Nanobody edits against a Bifidobacterium LytR/AlgR family response regulator

The starting design was a nanobody whose CDR3 ran alongside the N-terminal strand of its target, a LytR/AlgR family transcription factor from Bifidobacterium, while CDR1 rested against a helix. All structures and binding outcomes here were computed, not measured.

Target: MRIPLADIRYLDVRRNYVTVHADRDYTVKRPLGEFEAELGDGFCRVGRAMIVNLRRIRCVGRSSVQLTDGTTLPLPRGAYEPLNRAIIDQT

Starting nanobody: EVQLVESGGGLVQPGGSLRLSCAASGRTGIILAMGWYRQAPGKGRELVAGINLIVDRIGYADSVKGRFTISRDNAKNTLYLQMNSLRPEDTAVYYCAFKLLYTSGGTLYFKDYWGQGTLVTVSS

The predicted pose of the binder on its target:
């Protein structure tokens, strides 16, 4: 099985169950930090519970991020500046 | 590249015990499952014991339940098989295998890695 990184929109976690949101959802019982380390620079950790694909971001507000498919994800407090910097550093 | 090296095989009398080890070196990505398989001469490779880390479960082949115990080091990357009450039908080459999730070339892969095997012979 293989998942193109470009197809991954974001990941989130509940109680060590990480869901990879791509063409469909893939759920794995592993810590989110392992995915952060494995996915690398094209992905950015957002708070304690999410990783977002930087190439799937349409726009970033102070309290939310909109993805290219229209999905809107809430940003936890303090997540705006690091996420915005990560986007800039990718260009 | 991850490398798996088994150890602990050998010749043992029926009723005896052996402990197999499988050391993983190199980059493992995310470990999804680990297991011991065996292959007797002229037969197919069969699962003996496995740890499924996706659903946090351990499973055994019926033929080894109560006699074999699979375990791993909490620091990870080492898998064990404690084999007790060995029988002649346990004679086989034993392989460890890891199922990994890793990135390469813009893609997230699921790939199985195998050791080279360690021979266990149970004979009088």
């Amino acid at each position: 099985m293989r998942i193109p990184l470009a197809d991954i929109r974001y990941l989130d976690v509940r109680r060590n169950y990480v869901t990879v949101h791509a063409d469909r959802d893939y759920t794995v019982k592993r810590p989110l930090g392992e995915f952060e380390a494995e996915l690398g620079d094209g992905f950015c950790r957002v708070g304690r519970a999410m990783i977002v694909n930087l190439r799937r971001i349409r726009c970033v507000g102070r309290s939310s991020v909109q993805l290219t498919d229209g999905t809107t994800l809430p940003l936890p407090r303090g997540a705006y500046e690091p996420l915005n910097r990560a986007i800039i550093d990718q260009t | 590249e991850v490398q798996l090296v088994e150890s602990g095989g050998g010749l043992v009398q029926p009723g005896g015990s052996l402990r197999l080890s499988c050391a993983a070196s190199g980059r493992t990505g995310i470990i999804l499952a680990m297991g011991w398989y065996r292959q007797a001469p002229g037969k197919g490779r069969e699962l003996v014991a496995g740890i499924n880390l996706i659903v946090d479960r351990i499973g055994y082949a019926d033929s080894v339940k109560g006699r074999f115990t699979i375990s791993r080091d909490n620091a990870k990357n080492t898998l064990y098989l404690q084999m007790n009450s060995l029988r002649p039908e346990d004679t086989a080459v034993y392989y460890c295998a890891f199922k990994l999730l890793y990135t390469s070339g813009g893609t997230l892969y699921f790939k199985d890695y195998w050791g080279q095997g360690t021979l266990v012979t149970v004979s009088s």

Numbering is sequential along each chain, not by an antibody scheme. In CDR3, Gly106, Leu108 and Phe110 made backbone hydrogen bonds with target Leu5, Ile3 and Met1. Leu101, Thr103 and CDR1's Arg27 and Ile30 gathered around target Phe35 and Glu38. Each mutant was built on and compared with the current lead, initially this design.

The first mutant combined Leu101 to Thr, at the contact with target Phe35, and Gly106 to Asn, opposite target Leu5. The pair was predicted to impair binding, and no reliable pose emerged. A smaller, polar residue may suit Phe35 poorly, though neither edit was isolated.

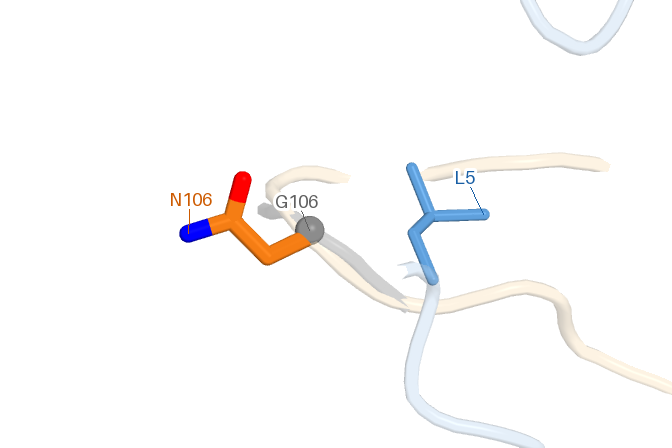
Gly106 to Asn near target Leu5, with the old residue gray, the new orange and the target blue. Dashes in these pictures mark polar contacts in a single prediction; the discussion ignores those that don't recur across predictions.

Thr103 to His came with Leu108 to Ile. The threonine had hydrogen-bonded to target Glu38 and touched Leu39, while the leucine lay on target Ile3. Together they were expected to hurt badly. The pose became uncertain, perhaps because histidine crowded the helix.

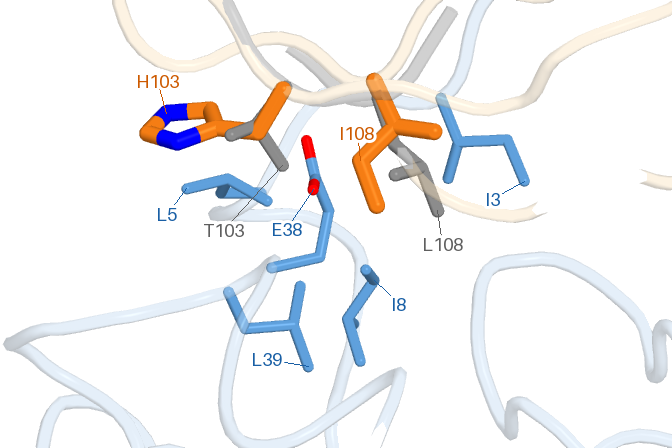
Thr103 to His and Leu108 to Ile, with target Ile3, Glu38 and Leu39.

Phe110, resting on target Met1, was changed to Trp. Predicted binding stayed about level. The larger ring also reached target Tyr26 and Val28, so there seemed to be room but little reward for filling it.

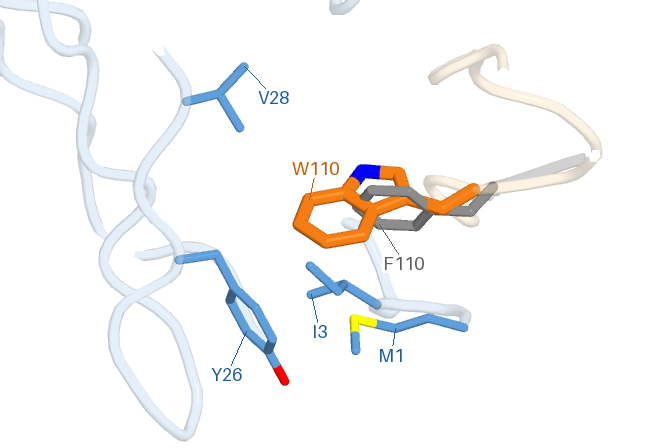
Phe110 to Trp, with target Met1, Tyr26 and Val28.

Thr28 to Ile altered a CDR1 residue with no stable contact, and Thr103 to Val removed a hydroxyl beside target Glu38. The combination was computed to be neutral. Valine kept a backbone hydrogen bond to Glu38 and nestled against target Leu5, Glu38 and Leu39, suggesting that compact shape mattered more than the hydroxyl.

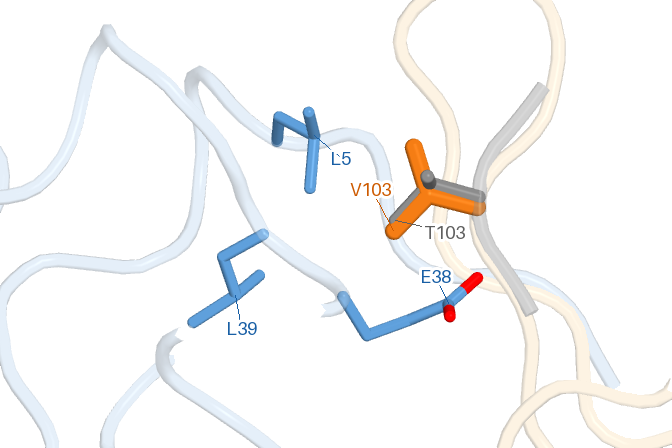
Thr103 to Val, with target Leu5, Glu38 and Leu39.

Tyr102, which only grazed target Glu38, became Phe, alongside Leu108 to Ile over target Ile3. Little change in binding was expected. Ile108 kept the backbone bond and shifted toward target Leu5, Ile8 and Leu39. Its tolerance here pointed to His103 as the earlier problem.

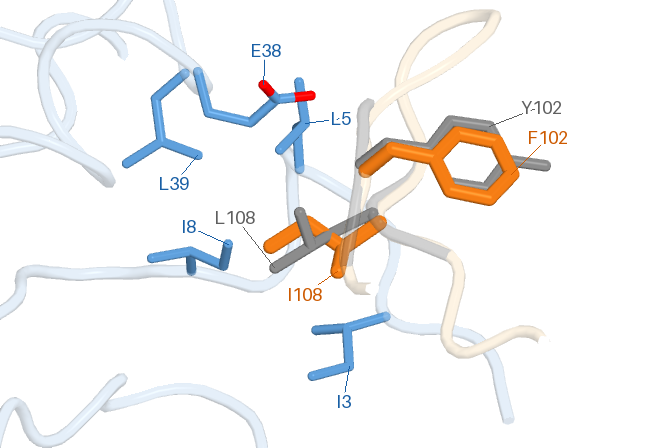
Tyr102 to Phe and Leu108 to Ile, with target Ile3, Leu5, Ile8, Glu38 and Leu39.

Leu101, against target Phe35, was next replaced by Tyr. This was computed to be strongly unfavorable and left no dependable pose. The long, rigid ring probably did not fit this hydrophobic spot.

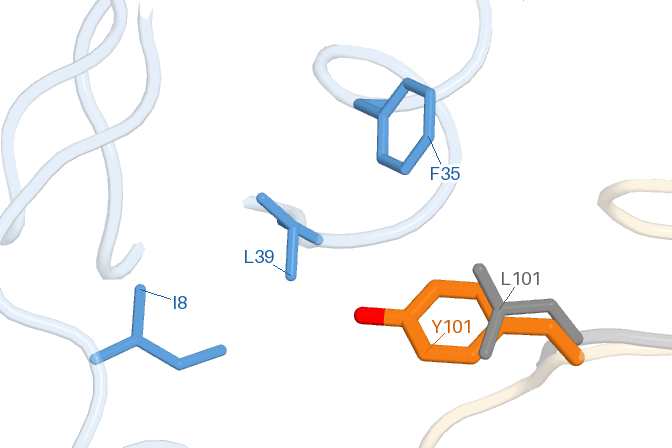
Leu101 to Tyr, laid onto the earlier design's pose, with target Ile8, Phe35 and Leu39.

Arg27 to Lys changed the salt-bridge partner of target Glu38, and Phe110 to Tyr changed the ring on target Met1. Predicted binding hardly moved. Both interactions survived, as conserving the charge and the ring would suggest.

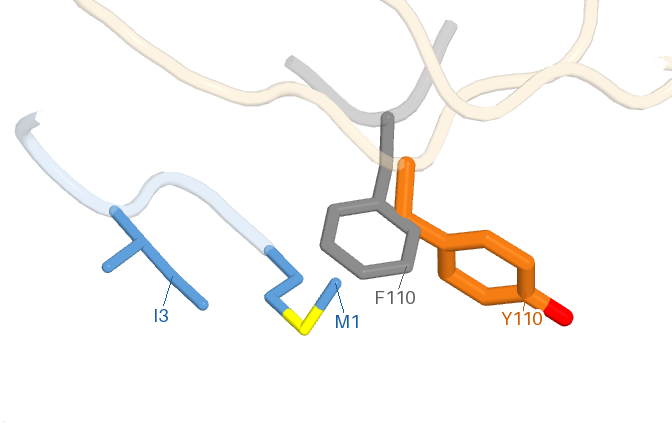
Phe110 to Tyr, with target Met1 and Ile3.

Leu101 to Ile reshaped the side chain touching target Phe35. It was predicted to improve binding greatly, and this mutant became the current lead. Ile101 touched both Phe35 and target Val28, which the binder's Phe110 now reached too. Branching nearer the backbone probably fitted better while preserving leucine's size and hydrophobicity.

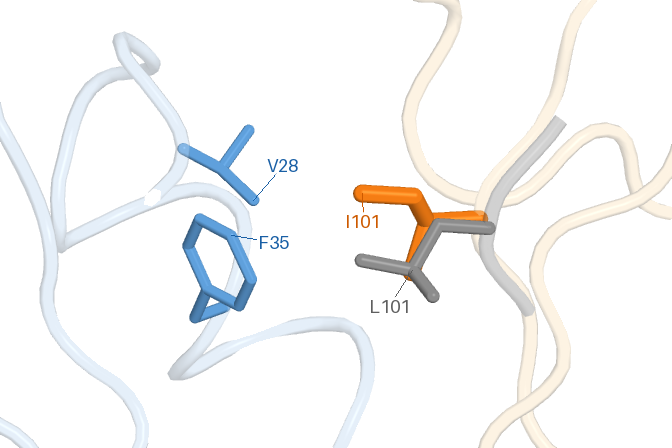
Leu101 to Ile, with target Val28 and Phe35.

Arg27 to Ser, at the salt bridge with target Glu38, was paired with Leu53 to Met in CDR2, whose backbone bonded to target Arg30. The computed effect was negligible. Met53 kept that bond, while Ser27 scarcely reached Glu38, so the salt bridge appeared dispensable.

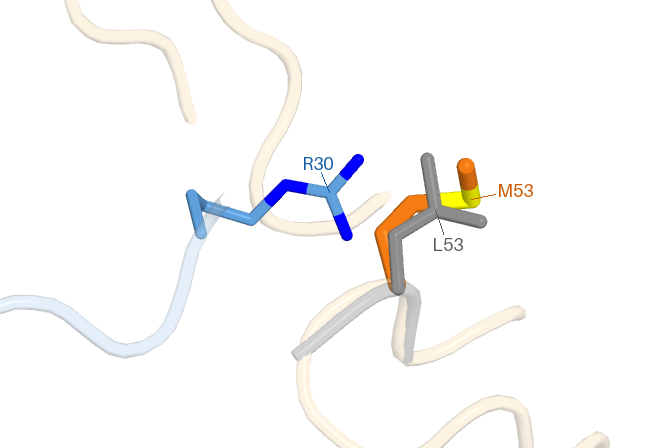
Leu53 to Met, with target Arg30.

Leu108 to Met and Tyr109 to Asp changed the residues lying on target Ile3 and Arg2. The pair was expected neither to help nor to hurt. Asp109 formed a salt bridge with Arg2, and Met108 moved onto target Leu39, which Thr103 stopped touching. Gains and losses may have cancelled.

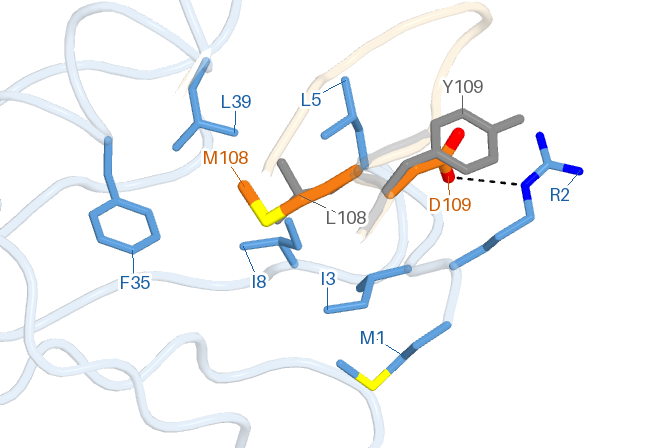
Leu108 to Met and Tyr109 to Asp, with target Arg2, Ile3 and Leu39.

Ile30 to Ala trimmed a CDR1 side chain spanning target Arg30, Glu34, Phe35 and Glu38, while Phe110 to Ile replaced the ring on target Met1, Ile3 and Val28. This mutant was predicted to impair binding severely and had no trustworthy pose. Lost packing against the helix was a plausible cause, but the edits were not separated.

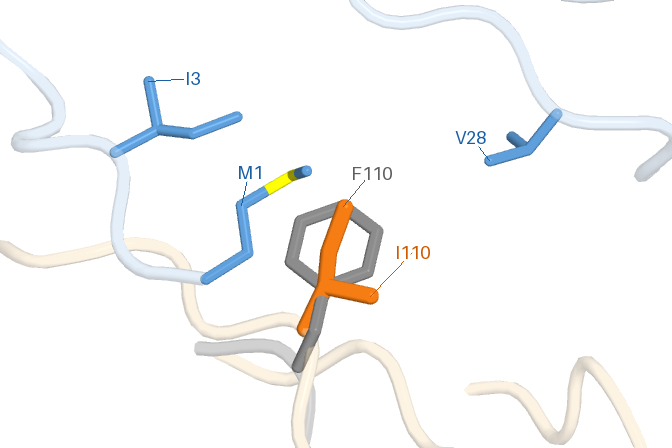
Phe110 to Ile, with target Met1, Ile3 and Val28.

Ile31, just brushing target Arg30, became Val, and Gly106, bonded to target Leu5, became Tyr. Binding was predicted to be much the same. Both contacts persisted, suggesting that a backbone bond at 106 could accommodate a large side chain.

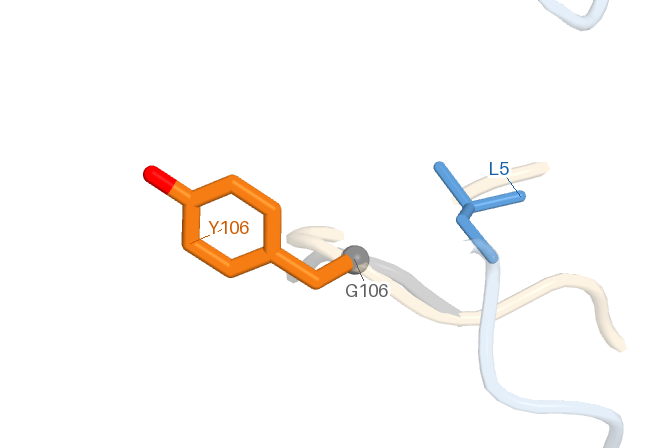
Gly106 to Tyr, with target Leu5.

Thr103 to Pro, beside target Glu38 and Leu39, accompanied Phe110 to Gly, over target Met1, Ile3 and Val28. The result was computed to be highly unfavorable. Proline, which has no backbone NH, made no hydrogen bonds to Glu38, and glycine retained only the backbone bond to Met1. Either loss could have contributed.

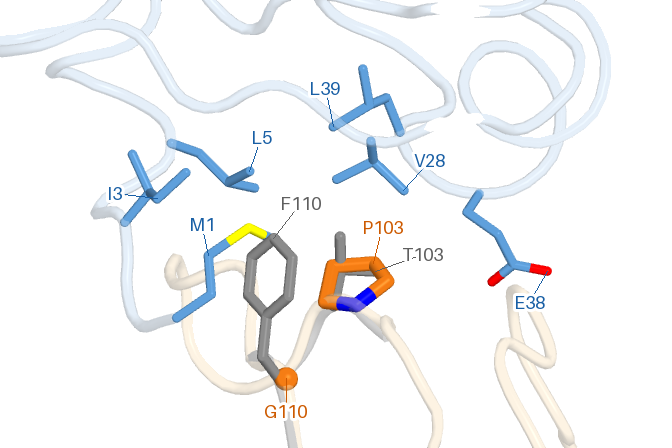
Thr103 to Pro and Phe110 to Gly, with target Met1, Ile3, Val28, Glu38 and Leu39.

Thr107, lying against target Arg2, was shortened to Ser. No real effect on binding was expected. Serine added a hydrogen bond to Arg2, perhaps too exposed to water to count for much.

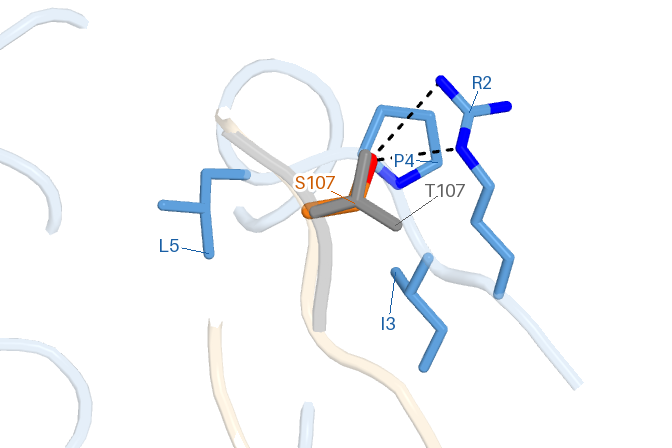
Thr107 to Ser, with target Arg2 through Leu5.

Thr107 to Ser, beside target Arg2, was then joined by Gly29 to Asn, where CDR1 barely met target Glu38. The pair was expected to help, and both edits entered the current lead. Asn29 lay against target Ala37 and Glu38 and hydrogen-bonded to the latter. Since Ser107 alone had been neutral, this new hold on the helix was the likelier source.

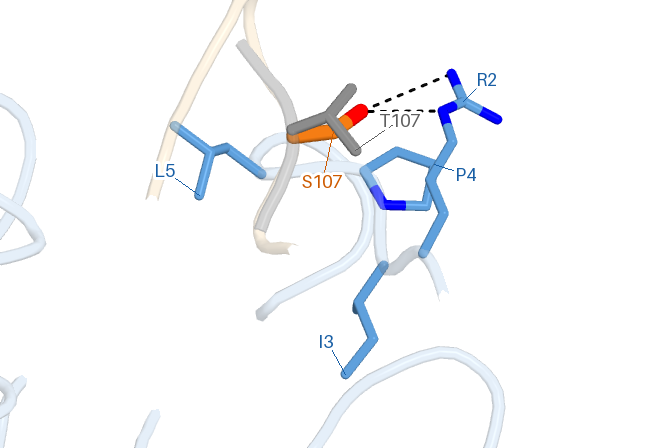
Thr107 to Ser, with target Arg2 through Leu5.

Tyr109 to Glu and Phe110 to Asn replaced the rings on target Arg2 and on target Met1 and Val28. They were computed to be favorable and were carried forward. Glu109 formed a salt bridge with Arg2, Asn110 kept its backbone bond and packing with Met1, and Ile101 traded target Val28 for Met1. Charge pairing may have helped, but Asp109 had made that bridge in a neutral mutant, so the credit remained uncertain.

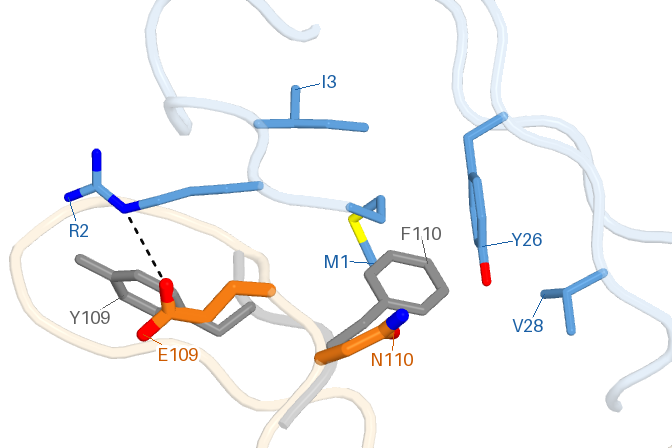
Tyr109 to Glu and Phe110 to Asn, with target Met1, Arg2 and Val28.

Ile31, at the fringe of target Arg30, was changed to Leu. Predicted binding was essentially unchanged. Leucine only skimmed Arg30 and target Glu34, consistent with a peripheral position.

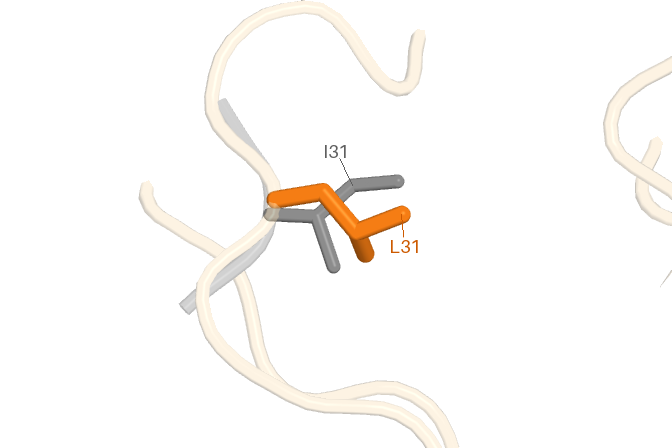
Ile31 to Leu, with no target residue close enough to draw.

Asn29 to Gly and Ser107 to Thr reverted the residues touching target Ala37 and Glu38 and target Arg2. The reversal was expected to hurt. Gly29 lost the hydrogen bond and packing, and Ile101 slipped off target Phe35, supporting the idea that Asn29 helped secure the helix.

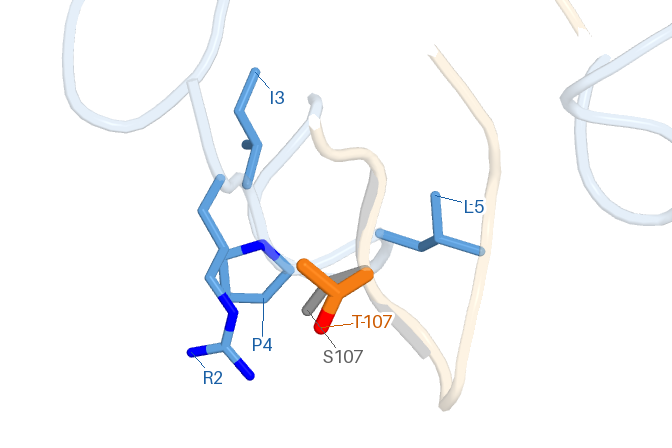
Ser107 to Thr, with target Arg2 through Leu5.

The best design carried Gly29 to Asn, Leu101 to Ile, Thr107 to Ser, Tyr109 to Glu and Phe110 to Asn. It had a confidently modelled interface and was predicted to bind far better than the start.

Final nanobody: EVQLVESGGGLVQPGGSLRLSCAASGRTNIILAMGWYRQAPGKGRELVAGINLIVDRIGYADSVKGRFTISRDNAKNTLYLQMNSLRPEDTAVYYCAFKLIYTSGGSLENKDYWGQGTLVTVSS

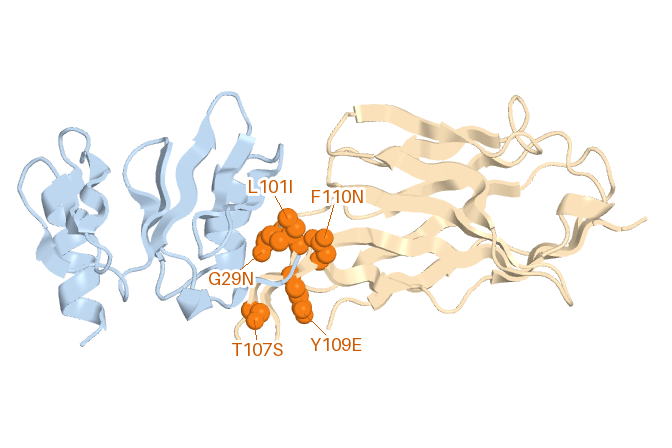
The final complex, with the target pale blue, the binder pale orange and side chains differing from the start as orange spheres.

The predictions favor a binder that pairs its backbone with target Met1, Ile3 and Leu5 through positions 110, 108 and 106 while gripping the helix around target Phe35 and Glu38. For that grip they favor Ile at 101, the clearest single gain, Asn at 29, and a compact Thr or Val at 103, with Ile30 retained. Along the strand they accept an aliphatic residue at 108 and Ser or Thr at 107, and favor Glu109, facing target Arg2, together with Asn110. Positions 27 and 31 appear permissive.

The predictions argue against Tyr at 101. Thr101, His103, Pro103, Ala30, Ile110 and Gly110 also warrant caution, although each was seen only in an unfavorable pair, as was Asn106.